The binder covers a surface where an acidic helical stretch, exposed hydrophobic side chains and neighboring loops meet. The target is a pyridoxamine 5'-phosphate oxidase family protein, or possibly one domain of it.

Target sequence: MDVSEEAKRNLRGVPMNESERDAFLREQGQGVLSLASDNDAYALPVSFGYDGGDLYFILLRFGEDSTKLDYAASTETATFSTFEYDDEHHWRSVNVRGSIERVPDDETDDVDDIMFDNAEFASLYPHGEPITDHPRYRLIPEETTGQKGQGHE

Starting minibinder, 64 residues: LSPPEYYLILLELARLGRHGTPGILQRMADVRRLFIRRAEAGDEPAEHYIGQLDKIIAKARAAQ

Here is the predicted structure of the unmutated complex.
């Protein structure tokens, strides 16, 4: 094997197993939620909750703005992505793909408990805009993938 | 306070508790007293959020 082929191998990530993906999701408290409507992508940074199964989000409504809520309602398949990068050998990335749905009102206390264990930031909101709703959403995973740098153990 | 405002206060306290922020148990106690005063003044959501705060306090104490 020449030096060029060894260098290429050293730059490639390795797949995470289920336990590693689970641990990473429990450590992370933020990522990007990607929604879609009629081939129109809408992505936003979010804090999230994770209980070992589903992912949970709180999508704040400001004033009468319902844009993110409309996308959440019309999205057939959403993706959640979270990653960290220290250097070329020490990084982790997880993607979760699945359906997204509003959590019923009688289940919101359980979701809030999960969020309190995991979420990393309160949402920023515009000066002078009231927060008029905070519906809870869950992403039900259909496919979870994870990769890490070769130095990450 | 509105329900989402109570929720955001609790989210920040929970985060600070998980990060081991110095003085966080005292800060949680101070917020608990404020929530009690709001409940006594008739702010209906306050009682529910006192219950949620008590769970957060318990987790923060267990982590010490």
């Amino acid at each position: 094997m020449d030096v060029s082929e060894e260098a290429k191998r050293n730059l490639r990530g390795v797949p995470m197993n289920e336990s590693e993906r689970d641990a990473f999701l429990r450590e992370q408290g933020q990522g990007v939620l990607s929604l879609a409507s009629d081939n129109d992508a809408y992505a936003l940074p979010v804090s999230f909750g994770y209980d070992g199964g589903d992912l949970y989000f709180i999508l704040l409504r400001f004033g009468e703005d319902s844009t993110k809520l409309d996308y959440a309602a019309s999205t057939e398949t959403a993706t959640f992505s979270t990653f960290e990068y220290d250097d070329e050998h020490h990084w982790r990335s997880v993607n979760v793909r699945g359906s997204i749905e509003r959590v019923p009102d009688d289940e919101t206390d359980d979701v809030d408990d999960i969020m309190f264990d995991n979420a990393e930031f309160a949402s920023l909101y515009p000066h002078g805009e009231p927060i008029t709703d905070h519906p809870r959403y869950r992403l039900i995973p259909e496919e979870t993938t994870g990769q890490k740098g070769q130095g990450h153990e | 306070l509105s329900p989402p405002e109570y929720y955001l206060i609790l989210l920040e306290l929970a985060r600070l508790g998980r990060h081991g922020t110095p003085g966080i148990l005292q800060r949680m106690a101070d917020v608990r007293r404020l929530f009690i005063r709001r409940a006594e003044a008739g702010d209906e959501p306050a009682e529910h959020y006192i219950g949620q705060l008590d769970k957060i306090i318990a987790k923060a104490r267990a982590a010490q």

The binder's first helix lies across target F116 and reaches the loops bearing E120, A122 and H134. Its third helix faces target D109, D113 and D117. All structures and binding outcomes here come from computer modeling, with nothing measured. Each candidate mutates the binder and is compared with the reference, the best design so far.

## R18I and Q52N

Binder R18 hydrogen-bonds to the target backbone from F116 to A119 and forms a salt bridge with E120, while binder Q52 grazes the helix around D112. What do R18I and Q52N do together?

Prediction: Affinity is expected to fall sharply, and no reliable binding arrangement emerges. Isoleucine lacks arginine's charge and hydrogen-bond donors, a plausible cause, though the mutations are not separated.

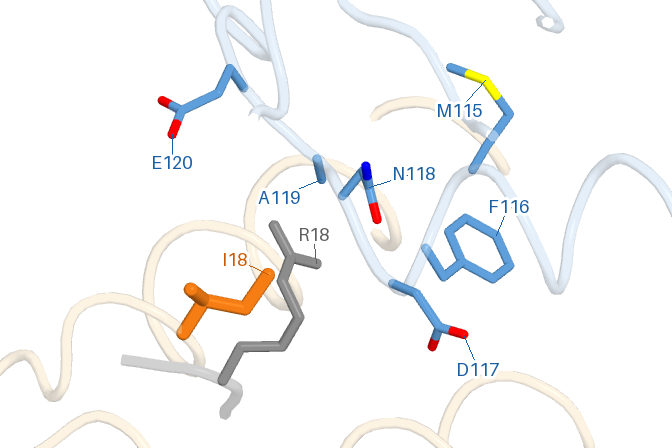
R18I beside target F116 to E120, with the old side chain gray, the new one orange and target residues blue. Only one of the repeated predictions is pictured each time, with dashes for its possible hydrogen bonds; some don't hold up in repeat predictions, and the text doesn't count them.

## A14K

Binder A14 rests against target F116. How does A14K fare?

Prediction: It is predicted to bind far more weakly, and its placement is uncertain. Lysine probably needs more room than this spot offers.

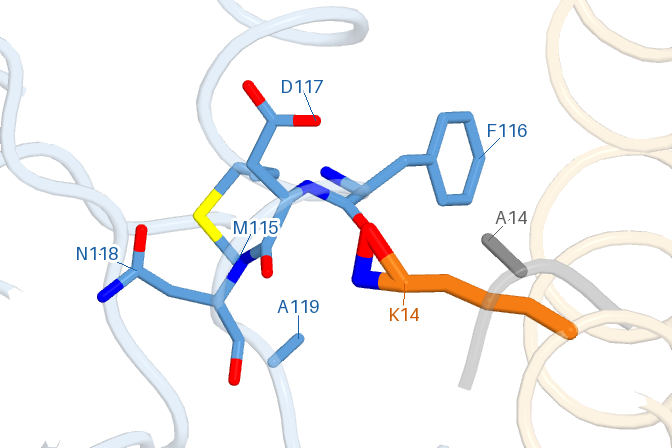
A14K with target M115 to A119.

## K59D

Binder K59, on the third helix, forms a salt bridge with target D117. What follows from K59D?

Prediction: Predicted affinity falls. Aspartate puts a negative charge near D117, and that repulsion likely outweighs a new hydrogen bond from binder Q52 to target D112.

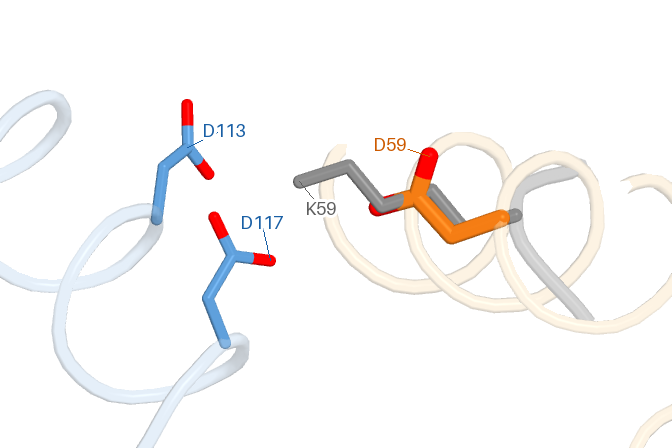
K59D with target D113 and D117.

## A14M

What if A14M puts methionine where the binder's alanine meets target F116?

Prediction: The candidate badly underperforms in silico, with no dependable pose. Methionine is uncharged and hydrophobic yet shares lysine's fate, which points to size as the problem.

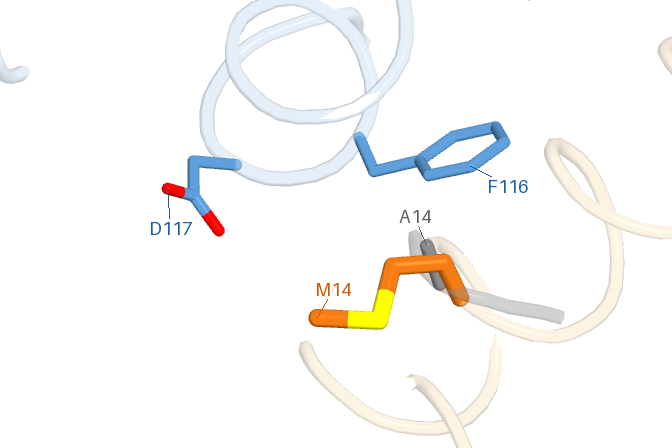
A14M with target F116 and D117.

## R15P

Binder R15 leans on target E120. What is the effect of R15P?

Prediction: It is predicted to bind more tightly and becomes the reference. Proline still touches E120, binder K59 now packs against target D117, and binder L11 leaves target A119. Proline usually disturbs helices, so a small backbone adjustment may be involved, but the contacts do not settle why it helps.

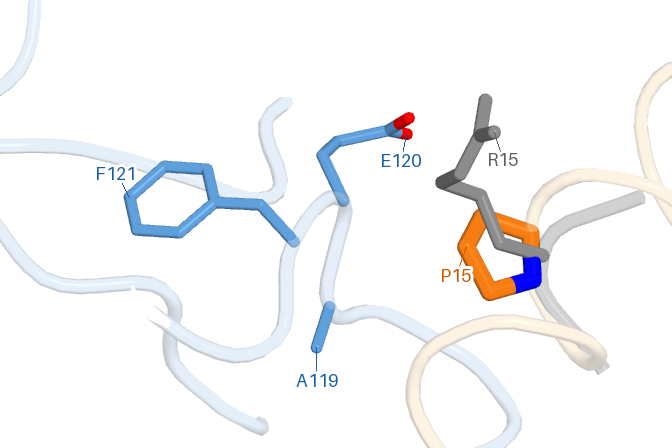
R15P with target A119, E120 and F121.

## Y49F

Binder Y49 only brushes target H134. Does Y49F, which removes its hydroxyl, matter?

Prediction: The mutation is predicted to be harmless but no gain, so tyrosine stays. Phenylalanine makes no lasting target contact, suggesting the hydroxyl contributes little.

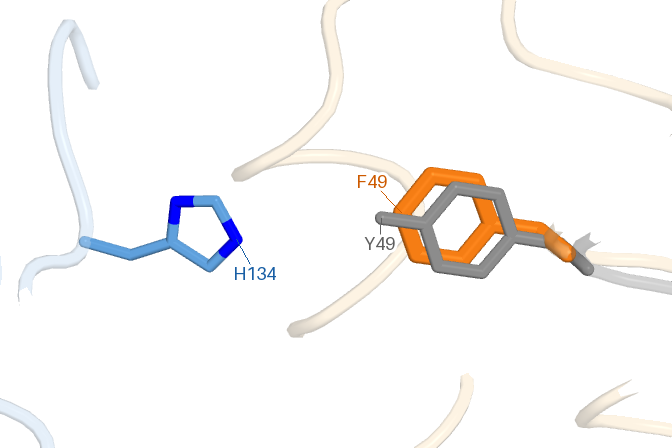
Y49F with target H134.

## H19Q

Binder H19 hydrogen-bonds to target E120. What happens with H19Q?

Prediction: This is expected to reduce affinity. Glutamine hardly reaches E120, and binder R18 loses its salt bridge there too. Histidine may help hold the glutamate in place for its neighbor.

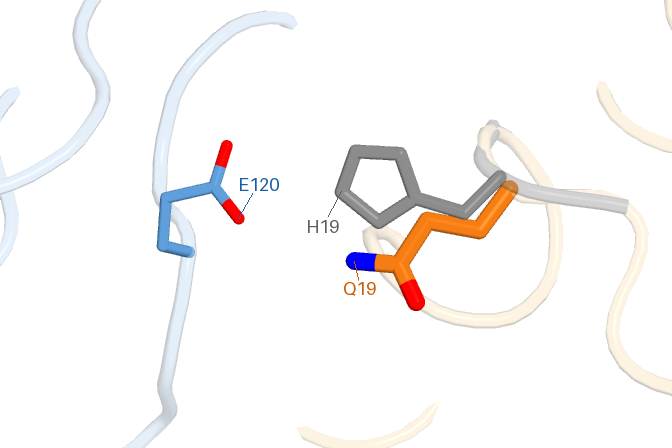
H19Q with target E120.

## L11V and R18H

Binder L11 nestles against target F116 and A122, while binder R18 engages the backbone from F116 to A119 and the charge of E120. How do L11V and R18H fare together?

Prediction: Predicted affinity drops steeply, and the binder cannot be placed with confidence. Both side chains are shorter and may fall short of their partners, so either could be responsible.

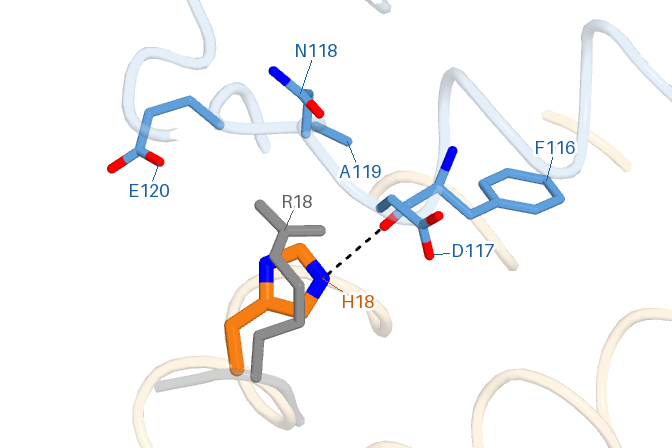
R18H with target F116 to E120.

## H19Y

What does H19Y do where the binder's histidine hydrogen-bonds to target E120?

Prediction: It is predicted to be very harmful. Tyrosine keeps a hydrogen bond to E120 and packs against it, while binder P15 loses that contact. These changes hardly explain so large a loss, but with the glutamine result they suggest that histidine's particular shape matters.

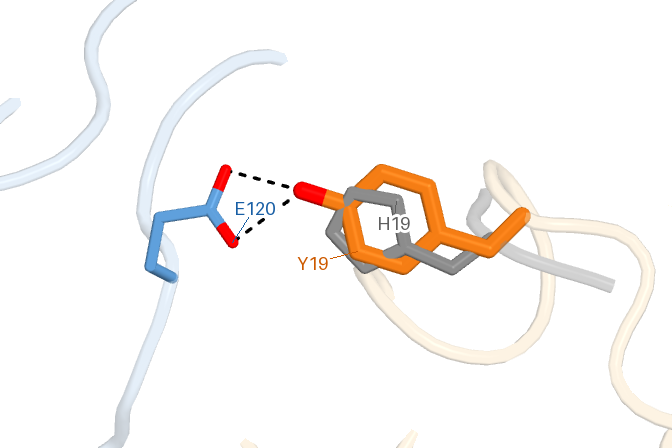
H19Y with target E120.

## R18Y

Binder R18 reaches both the target backbone at F116 to A119 and the side chain of E120. What does R18Y do alone?

Prediction: The candidate is predicted to bind much more weakly, with no trustworthy pose. Arginine's positive, donor-rich tip suits backbone carbonyls at a helix end, and tyrosine, like isoleucine and histidine, probably cannot reproduce that network.

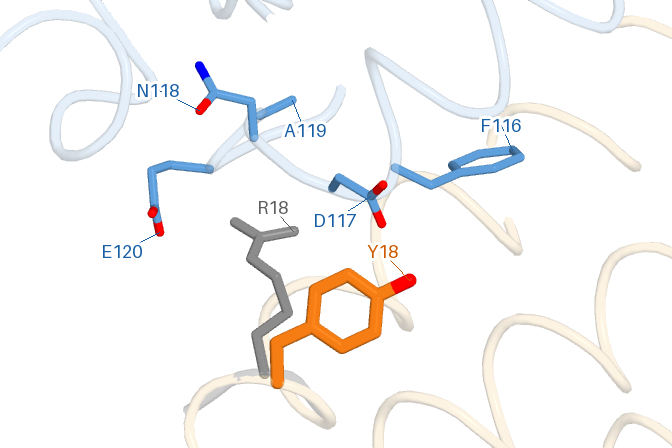
R18Y laid onto the reference's pose, with target F116 to E120.

## P3L

Binder P3 makes glancing contact with target H134. What comes of P3L?

Prediction: Predicted affinity holds about level, and proline is kept. Leucine touches H134 just as lightly, so this position seems peripheral.

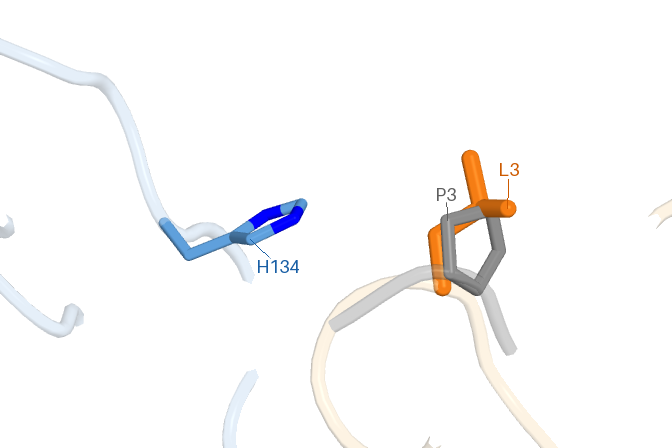
P3L with target H134.

## Y49H

Binder Y49 sits at the fringe, just touching target H134. How does Y49H compare?

Prediction: It outperforms in silico and is the new reference. Histidine has no persistent target contact, but binder Q52 gains a hydrogen bond to target D112. Phenylalanine also lost contact without any benefit, so the smaller, polar ring may act indirectly by helping Q52 settle.

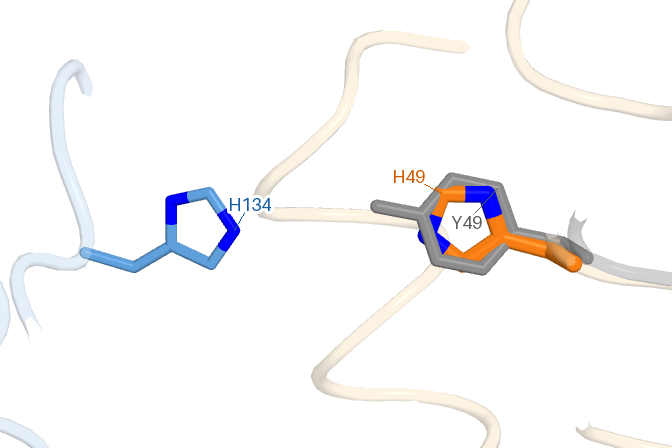
Y49H with target H134.

## E12D

Binder E12 skims target A122. What does shortening it with E12D do?

Prediction: Expected affinity is essentially unchanged, and the mutation is not adopted. Aspartate still only skims A122, and a new contact between binder L11 and target F121 brings no evident benefit.

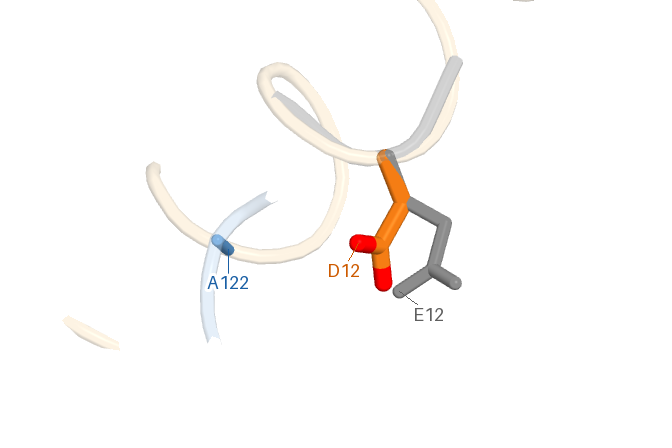
E12D with target A122.

## Y7L and E12D

Binder Y7 lies against target I58, D112, F116 and H134, and binder E12 lightly touches target A122. What happens when Y7L accompanies E12D?

Prediction: The pair is expected to enhance affinity, and both mutations enter the reference. Leucine gives up H134 but keeps the other partners, while D12 now hydrogen-bonds to the A122 backbone. Since E12D alone is neutral, Y7L appears to make the difference, perhaps by fitting more compactly and letting the aspartate reach the loop.

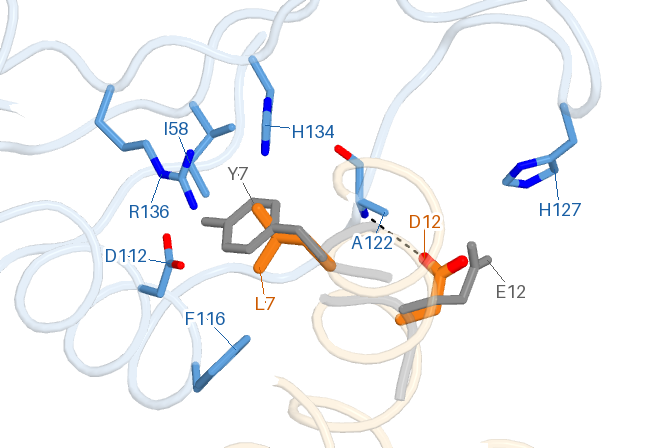
Y7L and E12D with target I58, D112, F116, A122 and H134.

## L11F and K59N

Binder L11 contacts target M115, F116 and A122, and binder K59 forms a salt bridge with target D117. What is the result of L11F with K59N?

Prediction: Much weaker binding is predicted. Phenylalanine gains I58 and F121 but leaves A122, and binder L7, L8 and P15 lose their contacts with target I58, A122 and E120, respectively. Asparagine retains only a hydrogen bond to D117. Crowding by the ring and loss of the charge pair could both contribute.

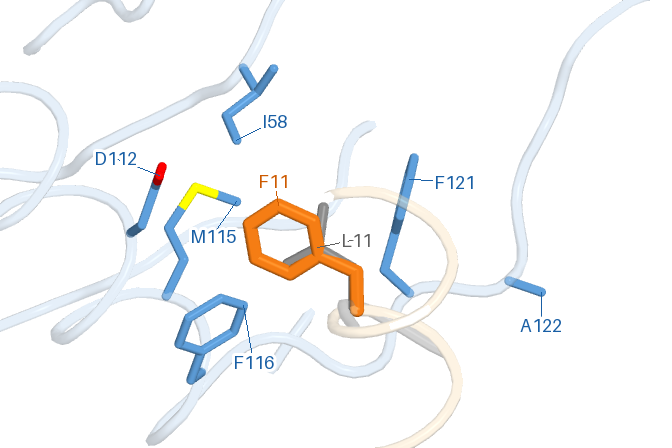
L11F with target I58, M115, F116, F121 and A122.

## P4Y

Binder P4 sits against target I131 and H134. What does P4Y do?

Prediction: Predicted affinity plunges, and no convincing complex is found. Tyrosine may be too bulky here, and proline may also help shape the start of the helix.

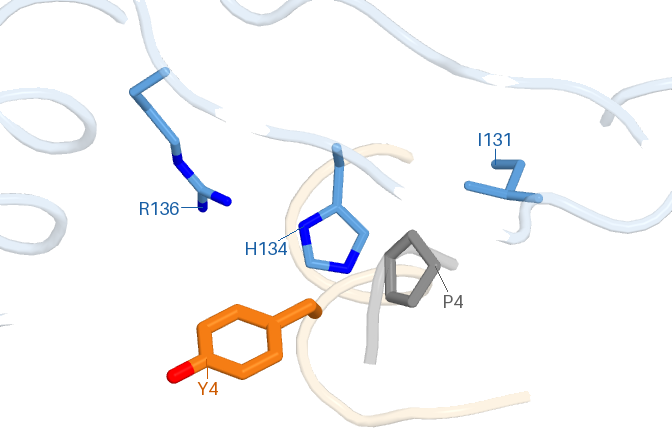
P4Y with target I131, H134 and R136.

## What this target wants

The best design overall carries Y7L, E12D, R15P and Y49H. It is predicted to bind far more tightly than the start, with a confidently modeled interface.

Final sequence: LSPPEYLLILLDLAPLGRHGTPGILQRMADVRRLFIRRAEAGDEPAEHHIGQLDKIIAKARAAQ

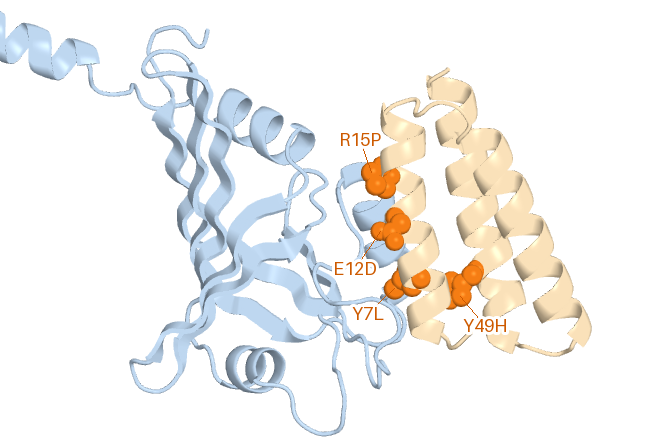
The final complex, with the target pale blue, the binder pale orange and side chains that differ from the start as orange spheres.

The predictions favor a close-fitting nonpolar face around target F116, built from binder L7, L10, L11, A14 and I56, with a small side chain at 14. Binder L8 and the compact P4 extend this face toward target L60, I131 and H134.

Along the target's acidic edge, they favor arginine at binder position 18 for the backbone and E120, histidine at 19, proline at 15 and lysine at 59 opposite D117. Binder H48, Q52 and K55 meet target D109, D112 and D113 in the model. Histidine is preferred at binder position 49, apparently indirectly, and aspartate at 12 is part of a gain only alongside L7.

The predictions argue against added bulk at binder positions 4 and 14, replacing R18 or H19, and placing negative charge near target D117. Changes at L11 also warrant caution, though they appear only in pairs.